Scientist: The target is a phosphopantetheine-binding protein from Rummeliibacillus, or possibly one domain of it: MTKQELKTLVQEYLDEDLEEVDWTESLLDLGMDSIRMMAIVDDIRVTGINVNFMEFAEKPSLEGWYNAITLHTN

The starting design is an 87-residue minibinder: SAFARIARHLLEFIDDLYPVVQDMLAYARLTRRERRILYRILDELREARDAFRNGEIDIYELNDILTEIFADYREVLRAAEARARRQ

How does it sit?

Colleague: Every structure and outcome here is computed, not measured. The binder docks with its first and third helices. On helix 1, Ile6, His9, Leu10 and Phe13 cover a largely nonpolar target surface that includes Ile35, Met38, Phe53 and Met54. On helix 3, Ile59, Tyr60 and Asn63 gather around target Met54, Phe70 lies against target Met38, and Arg74 and Arg78 reach an acidic patch formed by target Asp42 and Asp43.

Scientist: The first trial combines F13E and Y60M. Binder Phe13 rests on target Ser34, Ile35 and Met38, and Tyr60 on target Met54. What happens?

Colleague: It comes out far behind the starting design in the prediction, with no reliable placement on the target. Burying a charged glutamate among nonpolar side chains is probably costly, though the two replacements can't be separated.

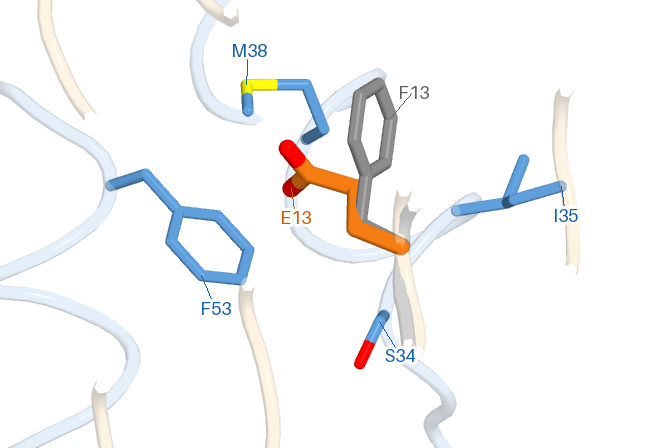
F13E laid onto the earlier pose near target Ser34, Ile35 and Met38, with the old side chain gray, the new one orange and target residues blue. Only one of the repeated predictions is pictured each time, with dashes for its possible hydrogen bonds; the discussion ignores those that don't recur across predictions.

Scientist: What about L10F with E75R? Leu10 touches target Phe53, while Glu75 has no lasting contact.

Colleague: The prediction puts it level, so the starting design stays. Phe10 reaches target Met54 as well as Phe53, and Arg75 finds no regular partner. There seems to be room for a ring at position 10, with no evident reward.

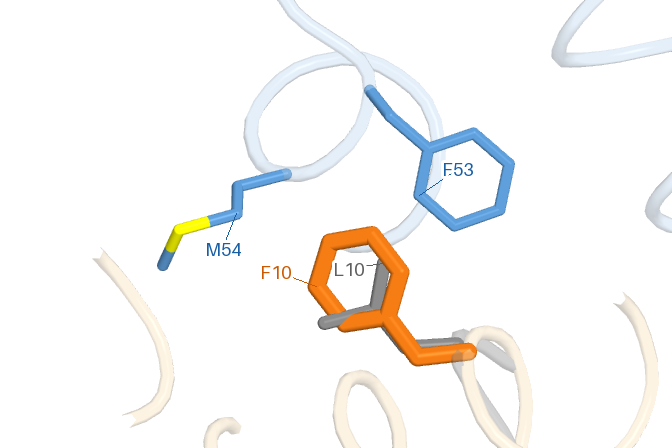
L10F beside target Phe53 and Met54.

Scientist: R78L replaces an arginine that forms a salt bridge with target Asp42.

Colleague: That one falls behind. Leu78 makes no stable contact with the target. Losing the charge pair may be the cost in this design, or leucine may simply suit this polar edge poorly.

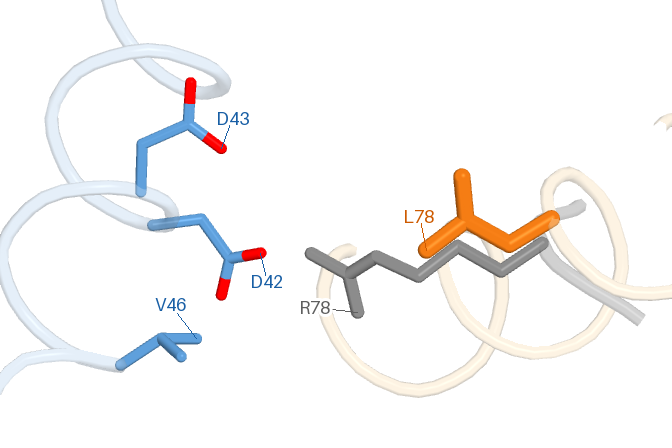
R78L near target Asp42, Asp43 and Val46.

Scientist: And I6F, where the helix 1 isoleucine lies against target Met54 and Glu58?

Colleague: It comes out far behind. Phe6 touches the same residues, but binder His9 loses its contact with target Leu28 and its backbone hydrogen bond to Ser34. The bulkier ring probably nudges the helix out of place.

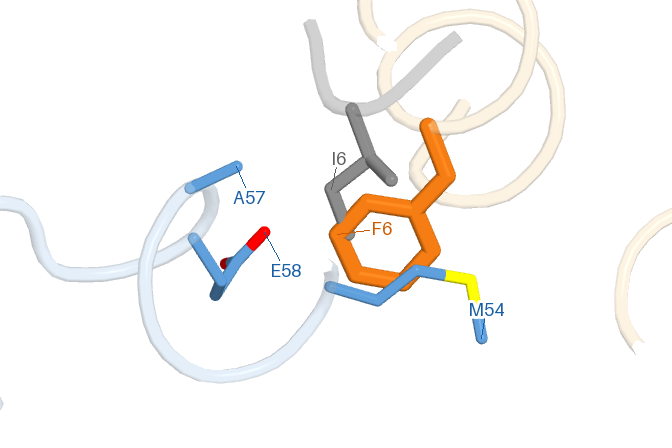
I6F beside target Met54, Ala57 and Glu58.

Scientist: Take A2Q with A71D. Ala2 touches target Glu58, and Ala71 only grazes target Asp42.

Colleague: In the prediction, the pair ends up behind. Gln2 adds a hydrogen bond to Glu58, but Asp71 puts a negative charge close to Asp42. Repulsion is a plausible cause, although neither replacement appears alone.

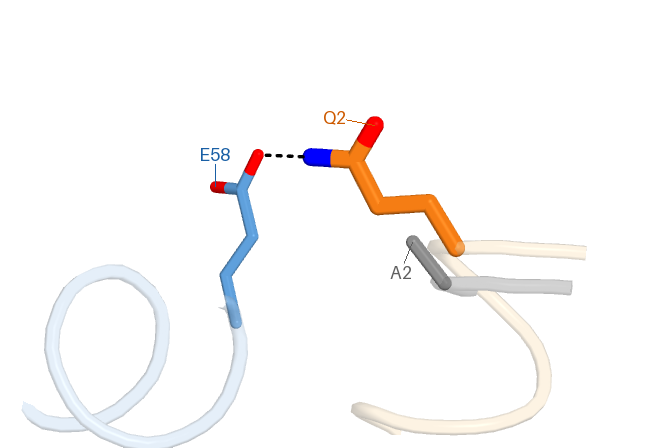
A2Q beside target Glu58.

Scientist: How do L66R and F70M fare together? Leu66 brushes target Met38, and Phe70 lies across target Met38, Ala39 and Asp42.

Colleague: They come out far behind, and the binder has no convincing docked position. A charge arrives beside a nonpolar surface just as a broad ring leaves it, and either could be responsible.

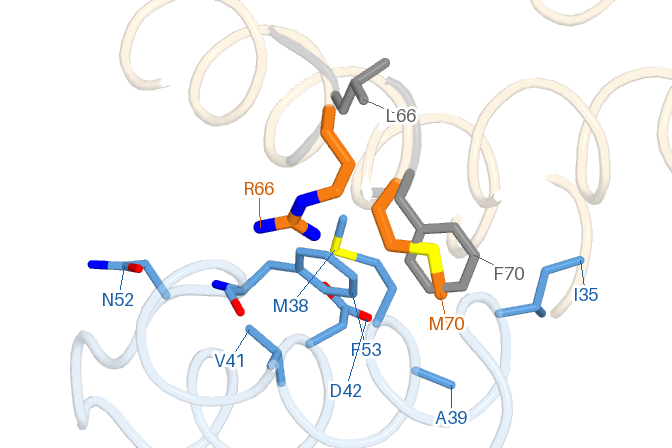
F70M and L66R laid onto the earlier pose near target Ile35, Met38, Ala39 and Asp42.

Scientist: F13L with F70L puts leucine in place of the phenylalanines on either side of target Met38.

Colleague: This trial lands far behind, without a trustworthy pose. Shrinking both side chains may leave that surface too thinly covered, but it doesn't tell us what either does alone.

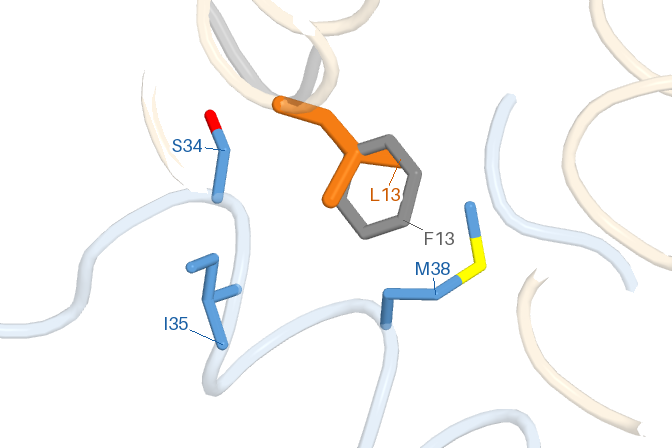
F13L laid onto the earlier pose near target Ser34, Ile35 and Met38.

Scientist: Then F13W with R74Y? Phe13 sits on the Ile35 and Met38 patch, while Arg74 bridges to target Asp42 and Asp43 and hydrogen bonds to the backbone of Ala39.

Colleague: The prediction leaves it far behind, and the docking is uncertain. Tryptophan may be too large, and tyrosine can't supply arginine's charge. Either or both could matter.

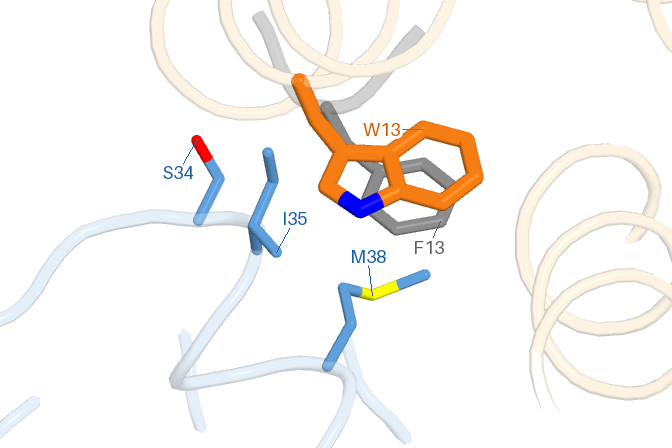
F13W beside target Ser34, Ile35 and Met38.

Scientist: Next are H9M and D50S. His9 touches target Leu28, Phe53 and Ala57 and has a backbone hydrogen bond to Ser34. Asp50, on helix 2, has no consistent target contact.

Colleague: This comes out ahead in the prediction and becomes the best design so far, so both replacements carry forward. Met9 keeps the hydrogen bond, Phe53 and Ala57, and trades Leu28 for target Met37. Binder Arg5 gains hydrogen bonds to the backbone of target Ala57 and Glu58, and Asn63 to that of Met54. Flexible, nonpolar methionine may seat the helix better. Ser50 stays clear of the target, but its contribution can't be excluded.

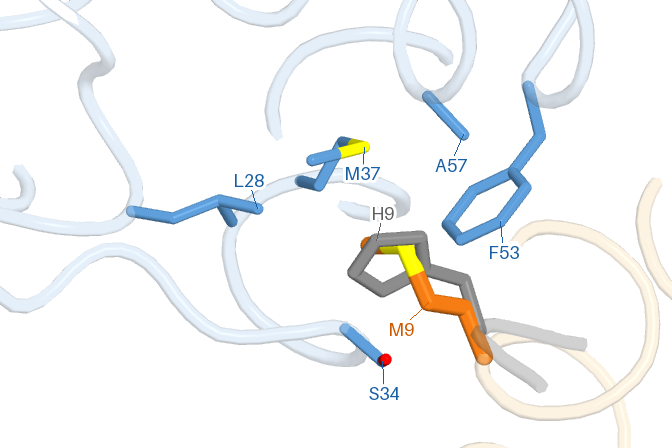
H9M among target Leu28, Ser34, Met37, Phe53 and Ala57.

Scientist: On that design, what does R74N do to the arginine linking target Ala39, Asp42 and Asp43?

Colleague: It drops behind the best design so far. Asn74 manages only a hydrogen bond to Asp42, and binder Arg78 loses its salt bridge there. The acidic patch seems to prefer a long, positive side chain at 74.

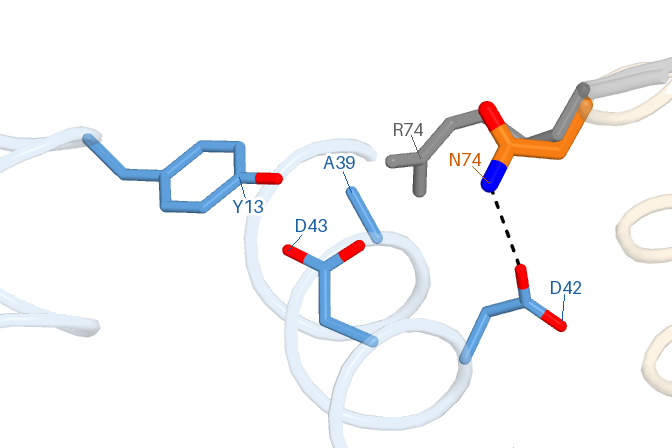
R74N near target Ala39, Asp42 and Asp43.

Scientist: A71R changes the alanine that just skims target Asp42.

Colleague: The two designs come out about even, so Ala71 stays. Arg71 forms a salt bridge with Asp42 but also approaches target Arg45. Attraction and repulsion may cancel.

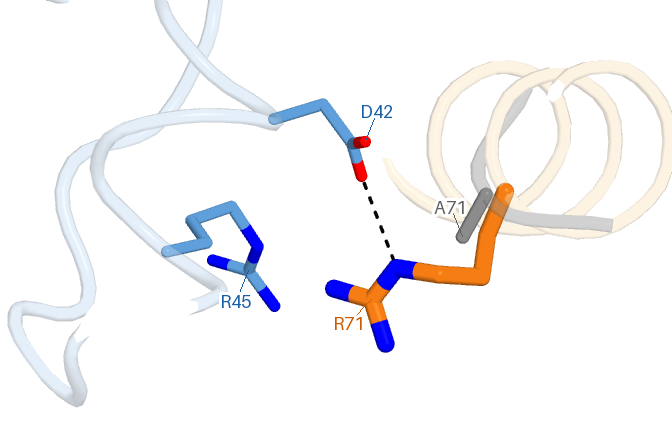
A71R near target Asp42 and Arg45.

Scientist: What about F13L alone, where the ring meets target Ser34, Ile35 and Met38?

Colleague: The prediction puts it ahead, making it the best design so far. Leu13 keeps those contacts. Binder Phe70 now reaches target Ile35, and Arg74 settles against Ala39 while losing its Asp42 salt bridge. The smaller residue may let Phe70 move in. That would fit the poor result when both became leucine, although that trial also lacked Met9 and Ser50.

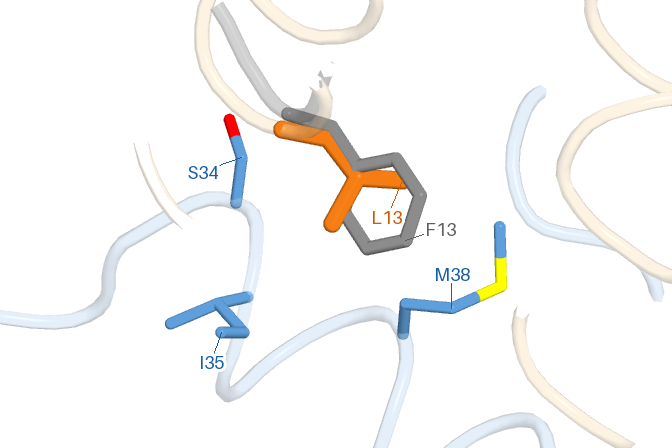
F13L beside target Ser34, Ile35 and Met38.

Scientist: With Leu13 carried forward, consider R5W. Arg5 hydrogen bonds to the backbone of target Ala57 and Glu58.

Colleague: It finishes level and isn't kept. Trp5 rests against target Leu28 and Pro60 instead, and binder Arg74 regains its Asp42 bridge. Nonpolar contact apparently makes up for the hydrogen bonds.

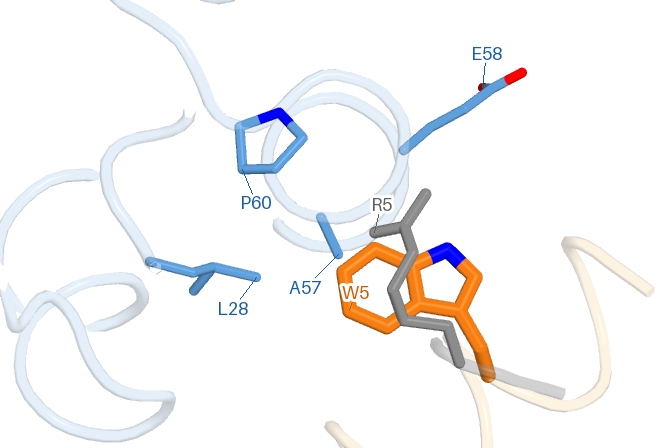
R5W near target Leu28, Ala57, Glu58 and Pro60.

Scientist: And T67E with R74Q? Thr67 leans on target Arg45, and Arg74 engages target Ala39, Asp42 and Asp43.

Colleague: Together they come out behind. Glu67 touches target Met38, Asn52 and Phe53, hydrogen bonding to the Phe53 backbone. Gln74 merely touches Asp42, and binder Arg78 loses its bridge to Asp43. That resembles R74N, suggesting the missing arginine matters, though Glu67 may contribute.

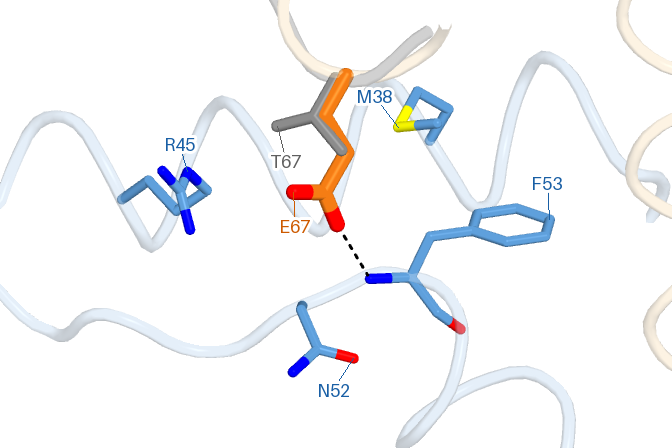
T67E among target Met38, Arg45, Asn52 and Phe53.

Scientist: R78H replaces the arginine now paired with target Asp42 and Asp43.

Colleague: It comes out neither ahead nor behind, and Arg78 stays. His78 has no persistent contact, but binder Arg74 recovers its Asp42 bridge, which may compensate. So the bridges from 78 look dispensable here. Leucine fell behind in a different design, and the contacts don't settle why the two results differ.

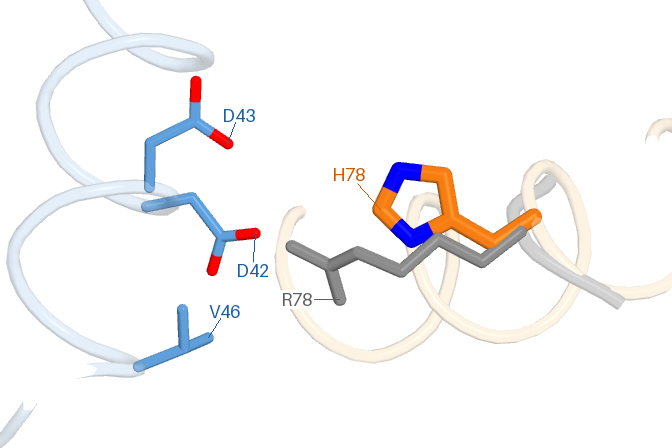
R78H near target Asp42, Asp43 and Val46.

Scientist: How about E12K with N63Y? Glu12 is at the fringe of target Ser34, while Asn63 touches target Met54 and hydrogen bonds to its backbone.

Colleague: That pair is far behind in the prediction. Lys12 remains at the fringe. Tyr63 spreads over target Asn52, Phe53 and Met54, and the hydrogen bond shifts to the Phe53 backbone. Binder Arg74 regains Asp42, but Ile6 loses target Ala57 and Glu58, and Thr67 loses Arg45. The ring may wedge the surfaces apart, though it isn't isolated from E12K.

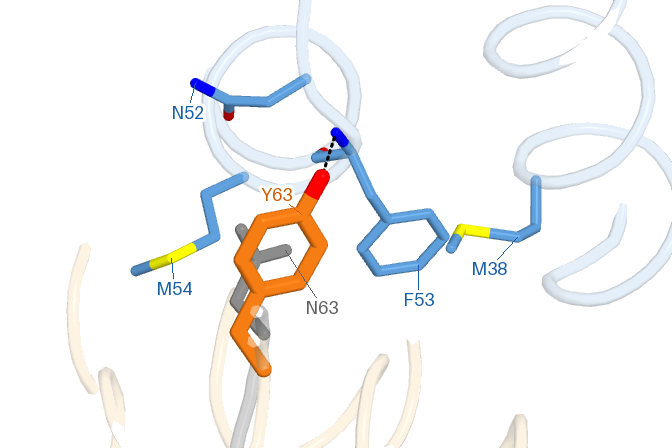
N63Y near target Met38, Asn52, Phe53 and Met54.

Scientist: F70Y adds a hydroxyl to the ring covering target Ile35, Met38 and Ala39.

Colleague: The result is about level, so Phe70 remains. Tyr70 keeps Met38 and Ala39 and touches target Asp42 in place of Ile35, while binder Arg74 no longer leans on Ala39. Keeping the aromatic ring seems to be enough.

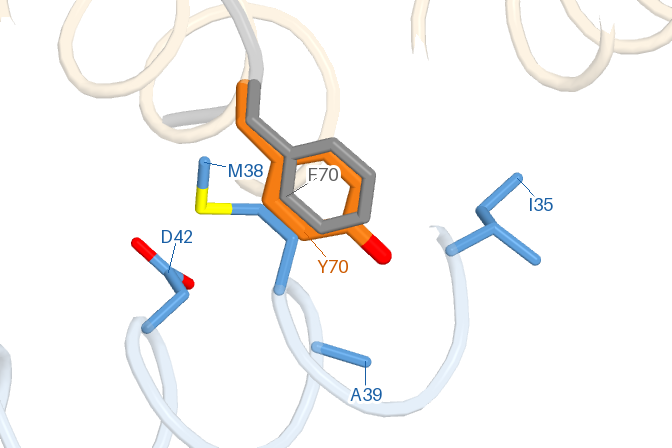
F70Y beside target Ile35, Met38, Ala39 and Asp42.

Scientist: And F70V, at that same ring?

Colleague: Valine comes out far behind. It reaches only target Met38. Binder Arg74 regains Asp42 but loses its hydrogen bond to the Ala39 backbone, and Arg78 loses its Asp43 bridge. A short side chain probably can't fill this space or support the neighboring arginines.

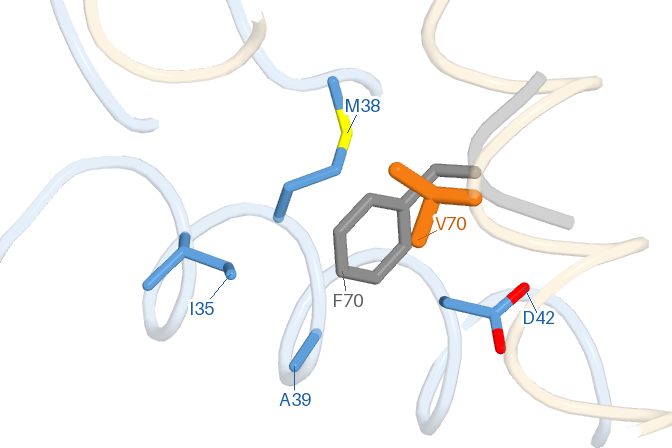
F70V beside target Ile35, Met38, Ala39 and Asp42.

Scientist: What of T67D with F70R? Thr67 touches target Arg45, and Phe70 covers target Ile35, Met38 and Ala39.

Colleague: The prediction places it far behind. Asp67 forms a salt bridge with Arg45. Arg70 touches Met38 and bridges to target Asp42, but sits against the like charge of Arg45. Helix 1 gains some contacts, while binder Ile59 loses target Met54, Arg74 its Ala39 hydrogen bond and Arg78 its Asp43 bridge. The new charge pairs probably can't make up for the ring, though Asp67 may share the blame.

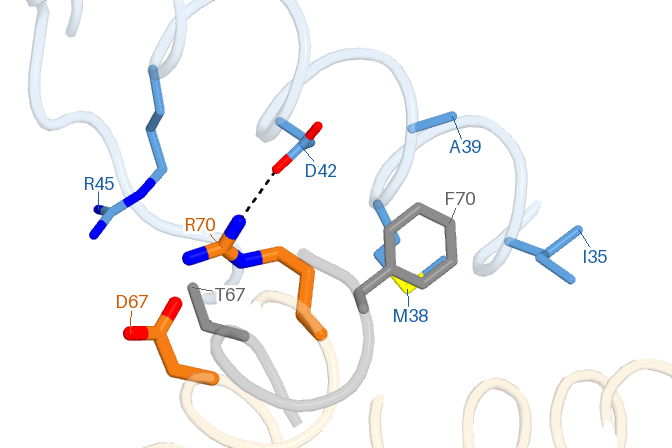
F70R and T67D near target Ile35, Met38, Ala39, Asp42 and Arg45.

Scientist: Which design is best overall?

Colleague: The one carrying H9M, F13L and D50S. It comes out far ahead of the start in the prediction, with a confidently modelled interface.

Its sequence is: SAFARIARMLLELIDDLYPVVQDMLAYARLTRRERRILYRILDELREARSAFRNGEIDIYELNDILTEIFADYREVLRAAEARARRQ

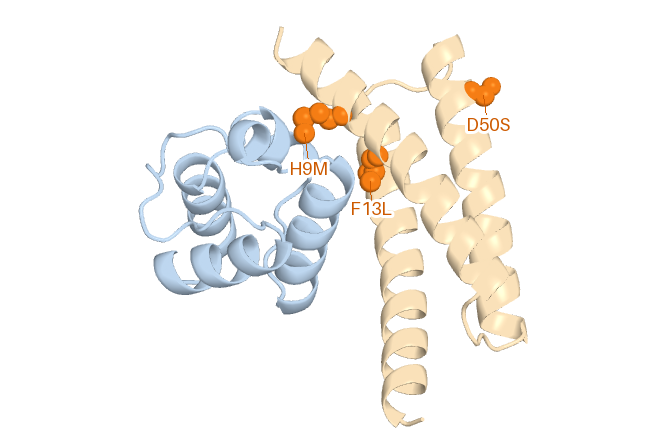
The final complex, with the target pale blue, the binder pale orange and the side chains that differ from the start as orange spheres.

Scientist: So what does this target want from a binder?

Colleague: The predictions favor well-fitted nonpolar side chains along binder helix 1: isoleucine at 6 against target Met54, methionine at 9 against Met37 and Phe53, leucine or phenylalanine at 10, and leucine at 13 against Ile35 and Met38. On helix 3, they favor an aromatic ring at 70 over target Met38 and Ala39, and arginine at 74 facing the acidic patch. Binder Ile59, Tyr60 and a compact Asn63 complete the contact around target Met54. Positions 5 and 78 allow some variation.

They argue against a bulky ring at 6, a small side chain at 70 and a short, neutral one at 74. Less certainly, since these came in pairs, they disfavor charges at 13, 66 or 70, large rings at 13 or 63, and an acid beside target Asp42. Added salt bridges bring no clear predicted gain here, and the fit of the nonpolar center appears to matter more.